User: The target is a KH domain-containing protein from Gloeobacterales.

Target sequence: MVVNPDSVRPDYRQLTIFLVKPLLDSPEQLVVSSETTLGGRRIRLRIAFDGEDKGRVFGRGGRTINAIRALVECAGRAAEQDVNLEVYE

Starting antibody Fv, numbered sequentially along its heavy (H:) and light (L:) chains: VH: QVQLVQSGSEVKKPGASVTVSCKASGYTFTIRPIHWVRQAPGQGLEWIGWIHPKLDETNYGQKFEDRVSMTRETSISTAYMELRSLRSDDTAVYYCLTLIRRGGEYNVYWGQGTLVTVSS VL: DIQMTQSPSTLSASVGDRVTITCRASQTVHKWVAWYQQKPGKAPNILIYKASNLVNGVPARFSGGGSGTEFTLTISGLQPDDFATYYCQQLWSEPLTFGQGTKVEIK

Folding the sequences together gives this model.
């Protein structure tokens, strides 16, 4: 039996917090939720933050949030996981 | 007006559990974390954790992680904090609070506090 | 965990005095510090957020300053209503820790 790779998975919650929190004017409002499905193959990340920080998190044309999404998804691919990041308000 | 109304005081024996409720009004309950803080008699303030009502996500201080559970009932805008395996040093006033930024104004709204006394 | 250390623990002062309370963080919290006033038997009330912003309705004699690891609350022209216990809290990193408090007493 192959050794369980879960012991070397990235902490996607902490990575997401690290990337998003510096952008916020209300860091205490940041919540990151992580849900694992399909036996660990899919990670659903959901973030919530103060609505007045939306512009800071999204950036011009959504470029900031898209870069954050790409980094988190890339970390997921490196660990053979399908990671999806959704913004909730 | 934002208001947080807590359940009444409780007297408990060591080893028991207590649940404190916090009913919110005057703002959108589901989009803001509810934080819990306690204050032992004559002592300072100690952060326990928060719950985000929409995401049903919690974060607990490590000191409390094994003994605390935070839940909510969104249909009645109410948060709950359960503390288990009570000890005499858990005697404190327990507060709920929420932090709200609205149109450039910032405020922190506290519940009135709930005294939990743990004694044999 | 980020520790918040207040000084002094107790401060004796007269009406009209200028008093300063200091709060030190064990690591940077940038500007994410709040100050609270608490009177016996009551919940705390926020005075200052984001280190230096006065909450609406708080008297102008209260002011806050600092960033990084060192923060101050200043009361210019102390009034009878200001005899209370004051707490700082950092809002940068969980657990969202408080200072141990500073009791301001009448001399």
């Amino acid at each position: 039996m192959v050794v369980n790779p879960d012991s070397v998975r990235p902490d996607y919650r902490q990575l997401t917090i690290f990337l998003v929190k510096p952008l916020l004017d209300s860091p205490e409002q940041l919540v990151v939720s992580s849900e694992t499905t399909l036996g660990g193959r899919r990670i659903r990340l959901r973030i919530a933050f103060d609505g007045e920080d939306k512009g800071r998190v999204f950036g011009r044309g959504g470029r900031t949030i898209n870069a954050i999404r790409a980094l988190v998804e890339c970390a997921g691919r490196a660990a053979e996981q399908d990671v999806n990041l959704e913004v909730y308000e | 007006q934002v208001q947080l109304v807590q359940s009444g005081s409780e007297v408990k024996k060591p080893g028991a559990s207590v649940t404190v409720s916090c009913k919110a009004s005057g703002y959108t309950f589901t989009i803001r974390p509810i934080h819990w803080v306690r204050q032992a008699p004559g002592q300072g303030l100690e952060w326990i954790g928060w719950i985000h009502p929409k995401l049903d996500e919690t974060n607990y201080g490590q000191k409390f992680e094994d003994r605390v559970s935070m839940t909510r009932e969104t249909s009645i805008s109410t948060a709950y904090m359960e503390l288990r395996s009570l000890r005499s040093d858990d005697t404190a006033v327990y507060y709920c609070l929420t932090l709200i930024r609205r149109g450039g104004e910032y405020n922190v709204y506290w519940g009135q506090g709930t005294l939990v006394t743990v004694s044999s | 965990d980020i520790q918040m250390t207040q000084s002094p623990s107790t401060l004796s002062a007269s009406v009209g005095d200028r008093v300063t309370i200091t709060c030190r963080a064990s690591q940077t919290v940038h500007k994410w510090v709040a100050w609270y006033q608490q009177k016996p038997g009551k919940a705390p009330n926020i005075l200052i957020y984001k280190a230096s912003n006065l909450v609406n309705g708080v008297p102008a004699r209260f002011s806050g300053g600092g960033s990084g690891t060192e923060f101050t609350l200043t009361i210019s022209g102390l009034q009878p209503d200001d005899f209370a216990t004051y707490y700082c809290q950092q809002l940068w990193s969980e657990p969202l820790t408080f200072g141990q408090g500073t009791k301001v007493e009448i001399k």

Expert: All structures and binding outcomes here are computed predictions, not assay measurements.

User: How does H:R32Y/H:P33L affect recognition of the target?

Expert: Predicted recognition improves, making this mutant the best design so far. In CDR-H1, H:Arg32 gives up a hydrogen bond to target Gln29 and a salt bridge with target Asp50, and the tyrosine only grazes Gln29. However, H:Leu33 packs against Gln29, which proline hardly reached. That packing may outweigh the losses, though neither substitution can be credited alone.

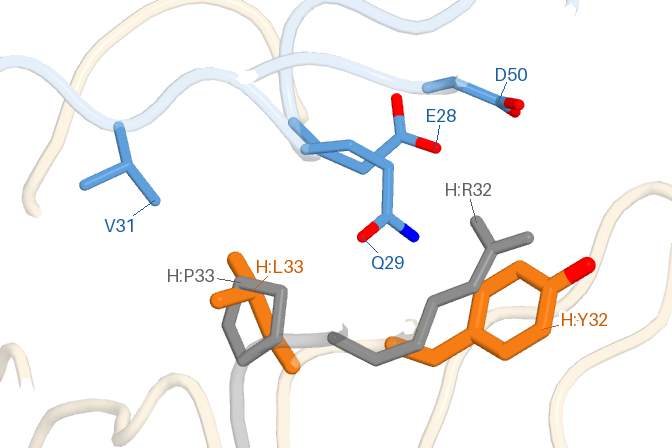
H:R32Y/H:P33L near target Glu28, Gln29, Val31 and Asp50, with old side chains gray, new ones orange and target residues blue. The close-ups each come from a single predicted structure, whose polar contacts are dashed; the text goes by what most predictions agree on, which may be fewer bonds.

User: Might adding H:G103R be expected to weaken binding?

Expert: No; predicted binding is similar, so H:Gly103 stays. This CDR-H3 glycine sits at the edge of target Glu52. Arginine makes a backbone hydrogen bond there but no salt bridge, so its charge appears to go unused.

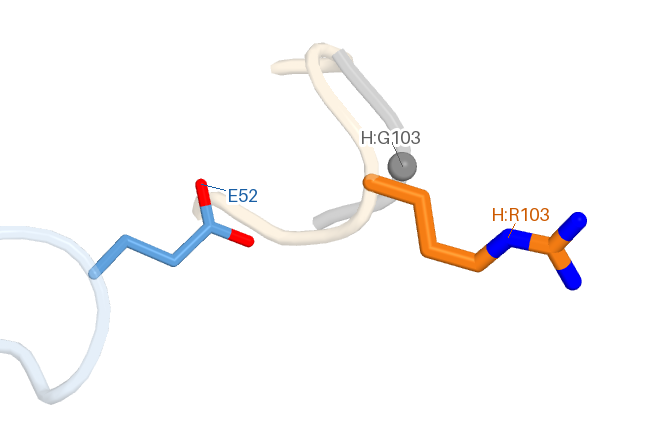
H:G103R beside target Glu52.

User: If the best design so far carried H:L99H/H:R101S, would binding get stronger?

Expert: No, it is predicted to weaken, and the pair is dropped. In CDR-H3, H:His99 keeps leucine's backbone hydrogen bond to target Gln29 and adds packing on Glu28. But H:Ser101 forfeits arginine's salt bridges with target Asp25 and Asp50 and its hydrogen bond to Ser26, while H:Tyr106 loses its bond to Glu28. Removing a positive charge from this acidic patch is the likelier cause.

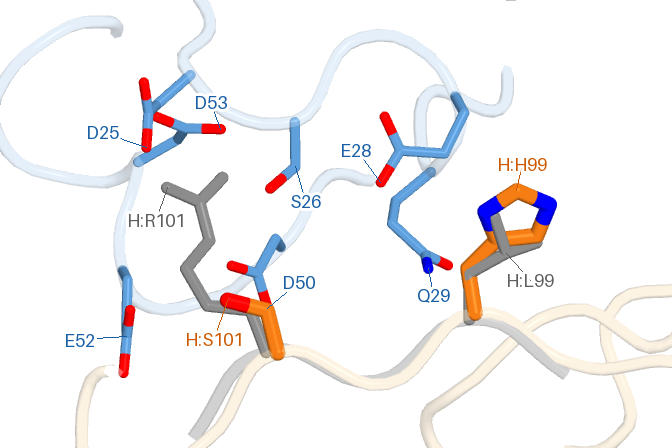
H:L99H/H:R101S with target Asp25, Ser26, Glu28, Gln29, Asp50, Glu52 and Asp53.

User: Estimate whether L:K50R/L:S93Q improves, impairs or maintains binding.

Expert: It likely maintains predicted binding and is not kept. In CDR-L2, L:Arg50 trades lysine's salt bridge with target Asp25 for packing and a hydrogen bond to that residue's backbone. H:Arg101 also loses its Asp25 bridge, so gains and losses may cancel. In CDR-L3, L:Gln93 skims target Lys21, just as serine does.

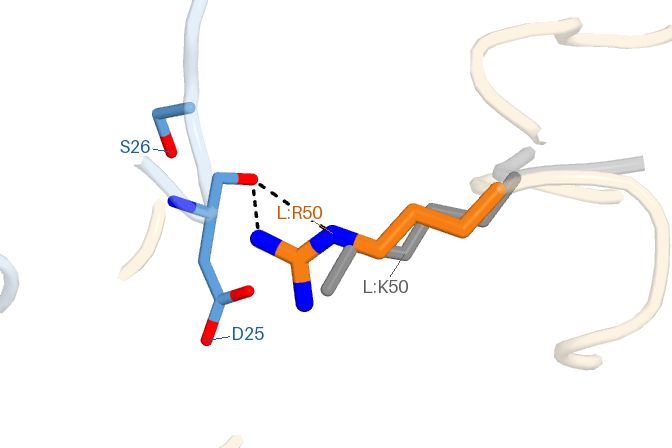
L:K50R near target Asp25 and Ser26.

User: Categorise H:L99E/L:L96K: affinity-enhancing, affinity-reducing or affinity-neutral.

Expert: Strongly affinity-reducing in the prediction, so both leucines stay. H:Leu99 bonds to target Gln29 through the backbone, and L:Leu96 in CDR-L3 brushes Glu28. With both charged, the model finds no reliable binding arrangement. Burying charges here may be costly, but neither substitution can be singled out.

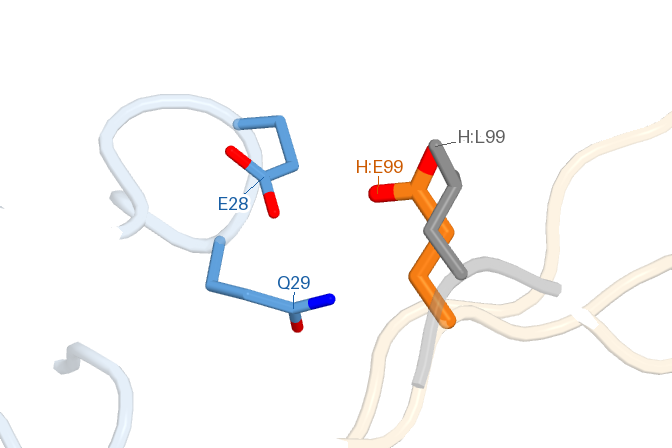
H:L99E near target Glu28 and Gln29.

User: Can you help me understand the effect of L:L96V on recognition?

Expert: Predicted recognition suffers, and valine is not kept. Leucine only just reaches target Glu28, and the shorter valine has no consistent target contact. This position seems to need reach.

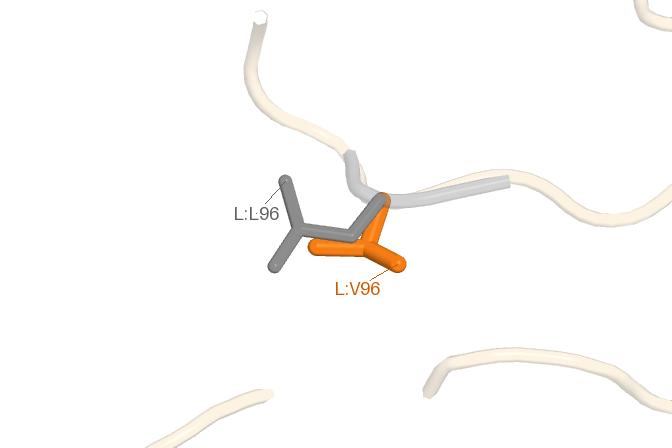
L:L96V, with no target residue close enough to draw.

User: Might the H:Y106R mutant be expected to bind more poorly?

Expert: No; it should bind better, and it becomes the best design so far. The CDR-H3 tyrosine hydrogen-bonds to target Glu28. Arginine instead packs on Asp25, forms a salt bridge with it, and hydrogen-bonds to its backbone and to Ser26. A long, positive side chain with several hydrogen-bond donors appears well matched to this acidic loop.

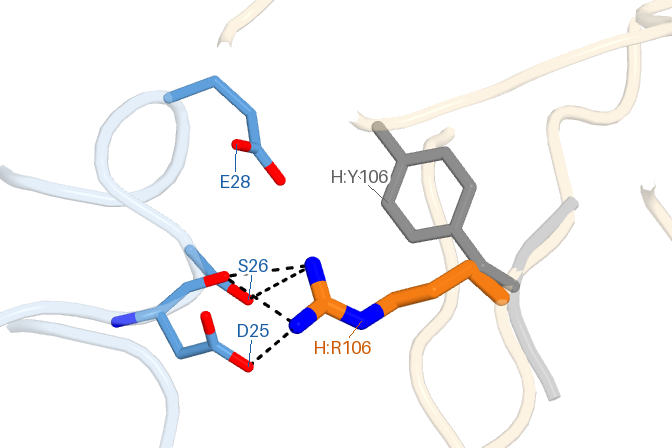
H:Y106R with target Asp25, Ser26 and Glu28.

User: If that design carried H:L33F/H:R106W, would binding get stronger?

Expert: No, it is predicted to weaken sharply, and both are discarded. No dependable complex emerges to replace the one in which H:Leu33 holds target Gln29 and H:Arg106 holds Asp25 and Ser26. Tryptophan cannot form a salt bridge and phenylalanine may crowd Gln29, but their effects cannot be separated.

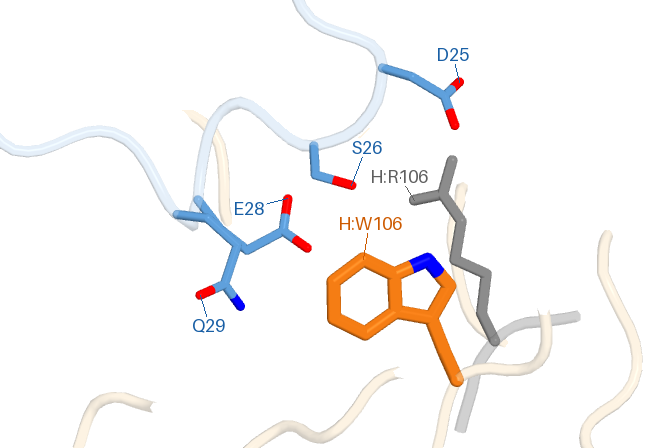
H:R106W near target Asp25, Ser26, Glu28 and Gln29.

User: Estimate what H:L33V does to binding.

Expert: It likely impairs binding severely, so leucine stays. Valine retains both the packing and the backbone hydrogen bond with target Gln29, so the contacts do not explain the predicted drop. Its shorter shape, branched close to the backbone, may fit less well.

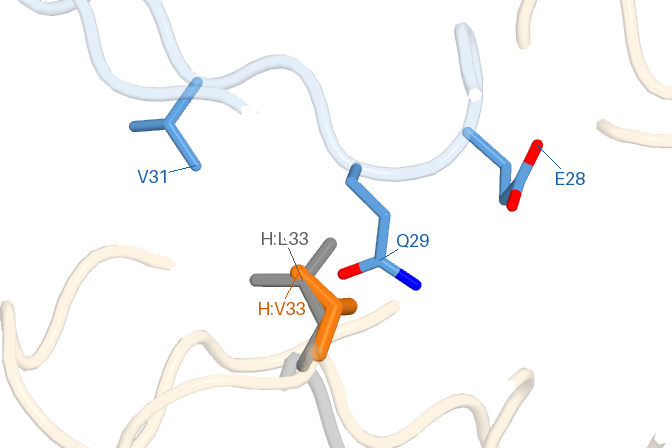
H:L33V with target Glu28, Gln29 and Val31.

User: How would you categorise H:L33P/H:L99M for affinity?

Expert: Predicted to be strongly affinity-reducing, and not carried forward. H:Met99 preserves leucine's contacts with target Glu28 and Gln29. H:Pro33, which has no backbone NH to donate, loses the hydrogen bond and most of the packing with Gln29, making it the likelier cause. H:Glu57 also loses a hydrogen bond to target Tyr88.

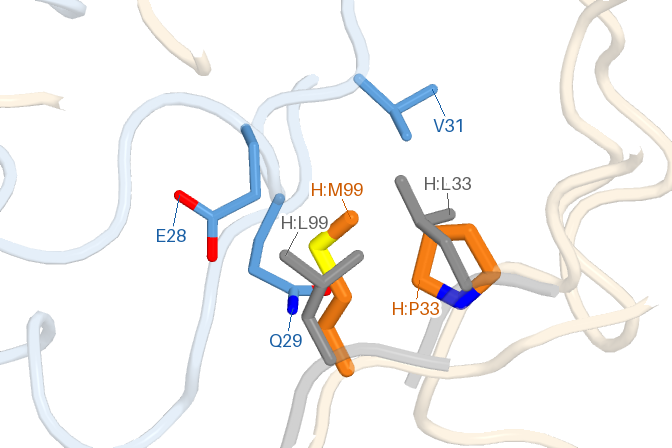
H:L33P/H:L99M with target Glu28, Gln29 and Val31.

User: I wonder how H:W50F affects recognition.

Expert: Predicted recognition looks essentially the same, so tryptophan remains. Either ring packs from CDR-H2 onto Val31, on a target strand, suggesting that the smaller aromatic covers this hydrophobic spot adequately. H:Leu33 gains packing on Val31, while H:Glu57 loses its bond to target Tyr88.

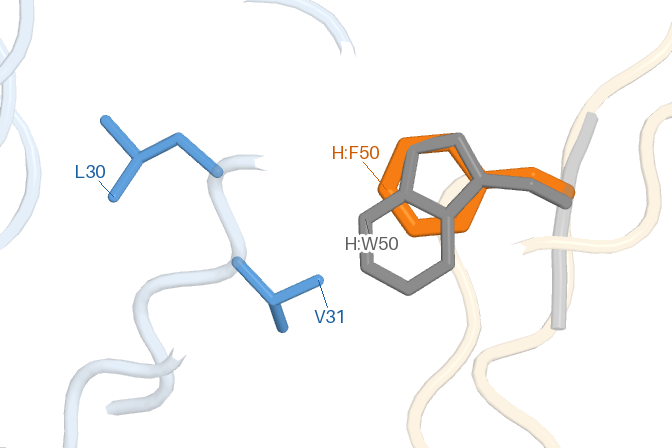
H:W50F near target Leu30 and Val31.

User: Might L:L96F be expected to weaken binding?

Expert: No; binding should improve, and this is now the best design so far. Where leucine merely brushes target Glu28, phenylalanine packs against it. The larger ring probably fills a gap beside this helical residue, consistent with the shorter valine faring worse.

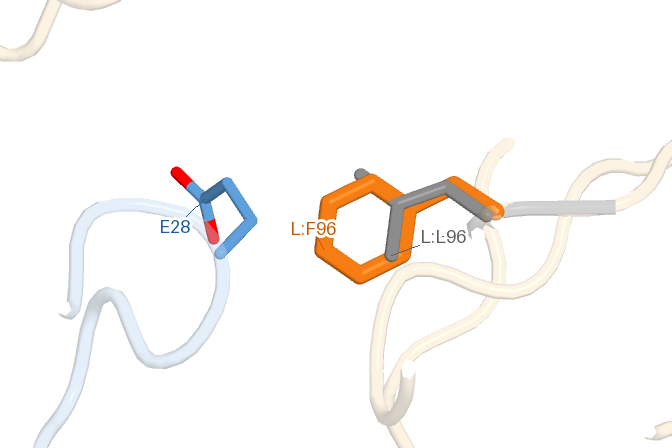
L:L96F beside target Glu28.

User: If the binder then carried L:F96A, would binding get stronger?

Expert: No, it is expected to weaken, so phenylalanine stays. Alanine loses the packing on target Glu28, and a new contact between L:Trp92 and target Pro22 apparently fails to compensate. Bulk again seems to matter here.

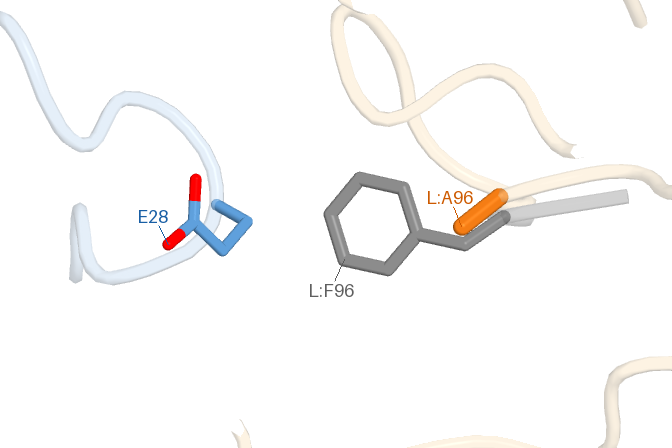
L:F96A beside target Glu28.

User: Estimate whether H:R102K improves, impairs or maintains binding.

Expert: It likely maintains predicted binding, and arginine is retained. Both side chains lie at the fringe of target Glu52, so this CDR-H3 swap preserves the charge and has little contact to disturb.

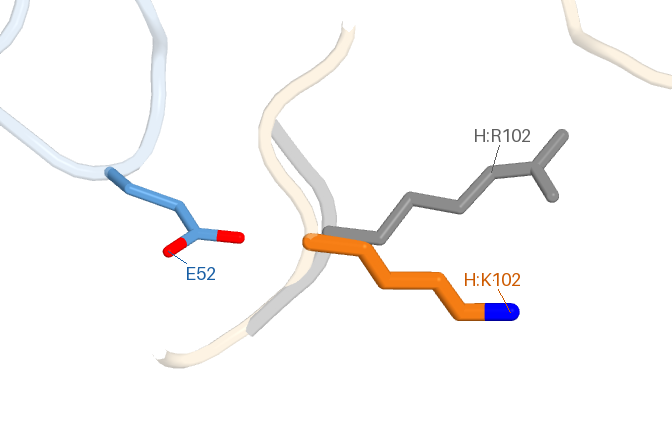
H:R102K near target Glu52.

User: Categorise the effect of H:L33H/H:L55F on affinity.

Expert: Affinity-reducing, by prediction, so the pair is set aside. H:His33 still packs on target Gln29 but lacks leucine's backbone hydrogen bond. In CDR-H2, H:Phe55 keeps leucine's packing on target Tyr88 and adds Ala48. The loss at H:33 seems the more plausible cause, though it is not isolated.

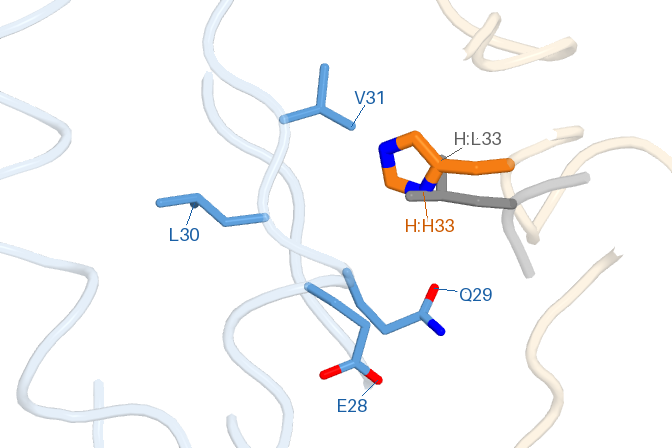
H:L33H with target Glu28, Gln29, Leu30 and Val31.

User: What does H:L55T do to recognition?

Expert: Predicted recognition is about the same, and leucine stays. The smaller, more polar threonine still packs on target Tyr88, suggesting that this contact does not require a large hydrophobic side chain.

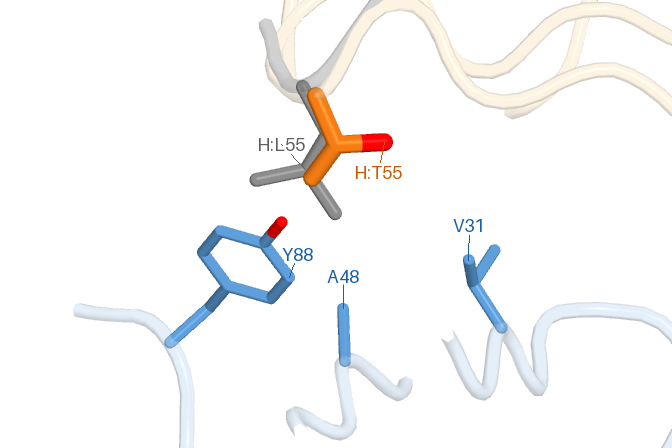
H:L55T with target Val31, Ala48 and Tyr88.

User: Might the H:L33G mutant be expected to bind more poorly?

Expert: Yes, far poorer binding is expected, and it is discarded. Glycine loses both the packing and the backbone hydrogen bond with target Gln29. H:Trp50 shifts from target Val31 to Gln29, while H:Lys54 and H:Leu55 pick up Ala48 and Arg46. The leucine side chain may therefore help hold neighbouring CDR-H2 in place.

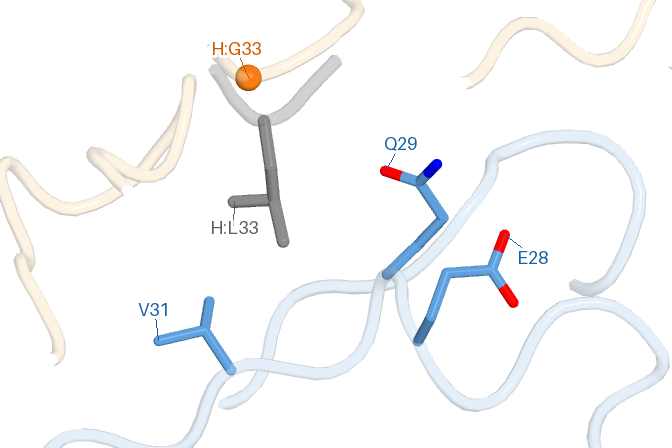
H:L33G with target Glu28, Gln29 and Val31.

User: Which design is best overall?

Expert: The one combining H:R32Y/H:P33L/H:Y106R/L:L96F. It is predicted to bind far better than the start, with a confidently modelled interface.

Its sequence: VH: QVQLVQSGSEVKKPGASVTVSCKASGYTFTIYLIHWVRQAPGQGLEWIGWIHPKLDETNYGQKFEDRVSMTRETSISTAYMELRSLRSDDTAVYYCLTLIRRGGERNVYWGQGTLVTVSS VL: DIQMTQSPSTLSASVGDRVTITCRASQTVHKWVAWYQQKPGKAPNILIYKASNLVNGVPARFSGGGSGTEFTLTISGLQPDDFATYYCQQLWSEPFTFGQGTKVEIK

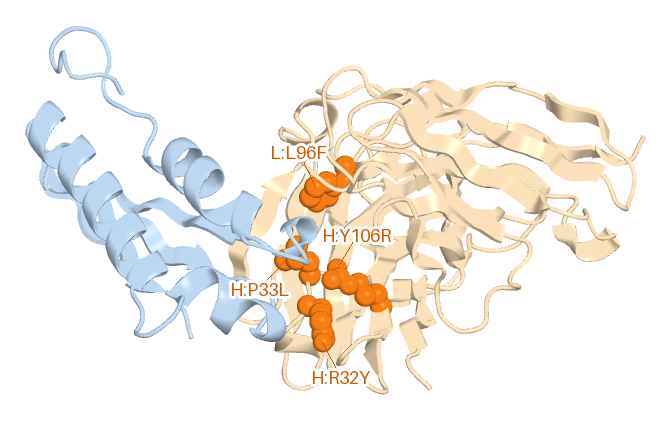
The final complex, with the target pale blue, the binder pale orange and side chains that differ from the start as orange spheres.

User: What does this target want from a binder?

Expert: The predictions favor positive charge against its acidic residues. H:Arg101 bridges target Asp25, Asp50, Glu52 and Asp53, while H:Arg106 and L:Lys50 converge on Asp25. Extra charge at H:103 brings no evident gain.

They also favor well-fitted nonpolar side chains around target Glu28 and Gln29: leucine at H:33, a large ring at L:96, and H:Leu99 keeping its backbone bond to Gln29. An aromatic at H:50 covers target Val31, and L:Trp32 and L:Trp92 pack around Pro27, although those two were never varied. H:55 and H:102 tolerate modest changes.

The predictions argue against shrinking L:96, charging H:99 and L:96 together, or giving up the arginines at H:101 and H:106, though those were removed only alongside other substitutions. Above all, they favor keeping H:Leu33, since every mutant that replaces it is predicted to bind worse.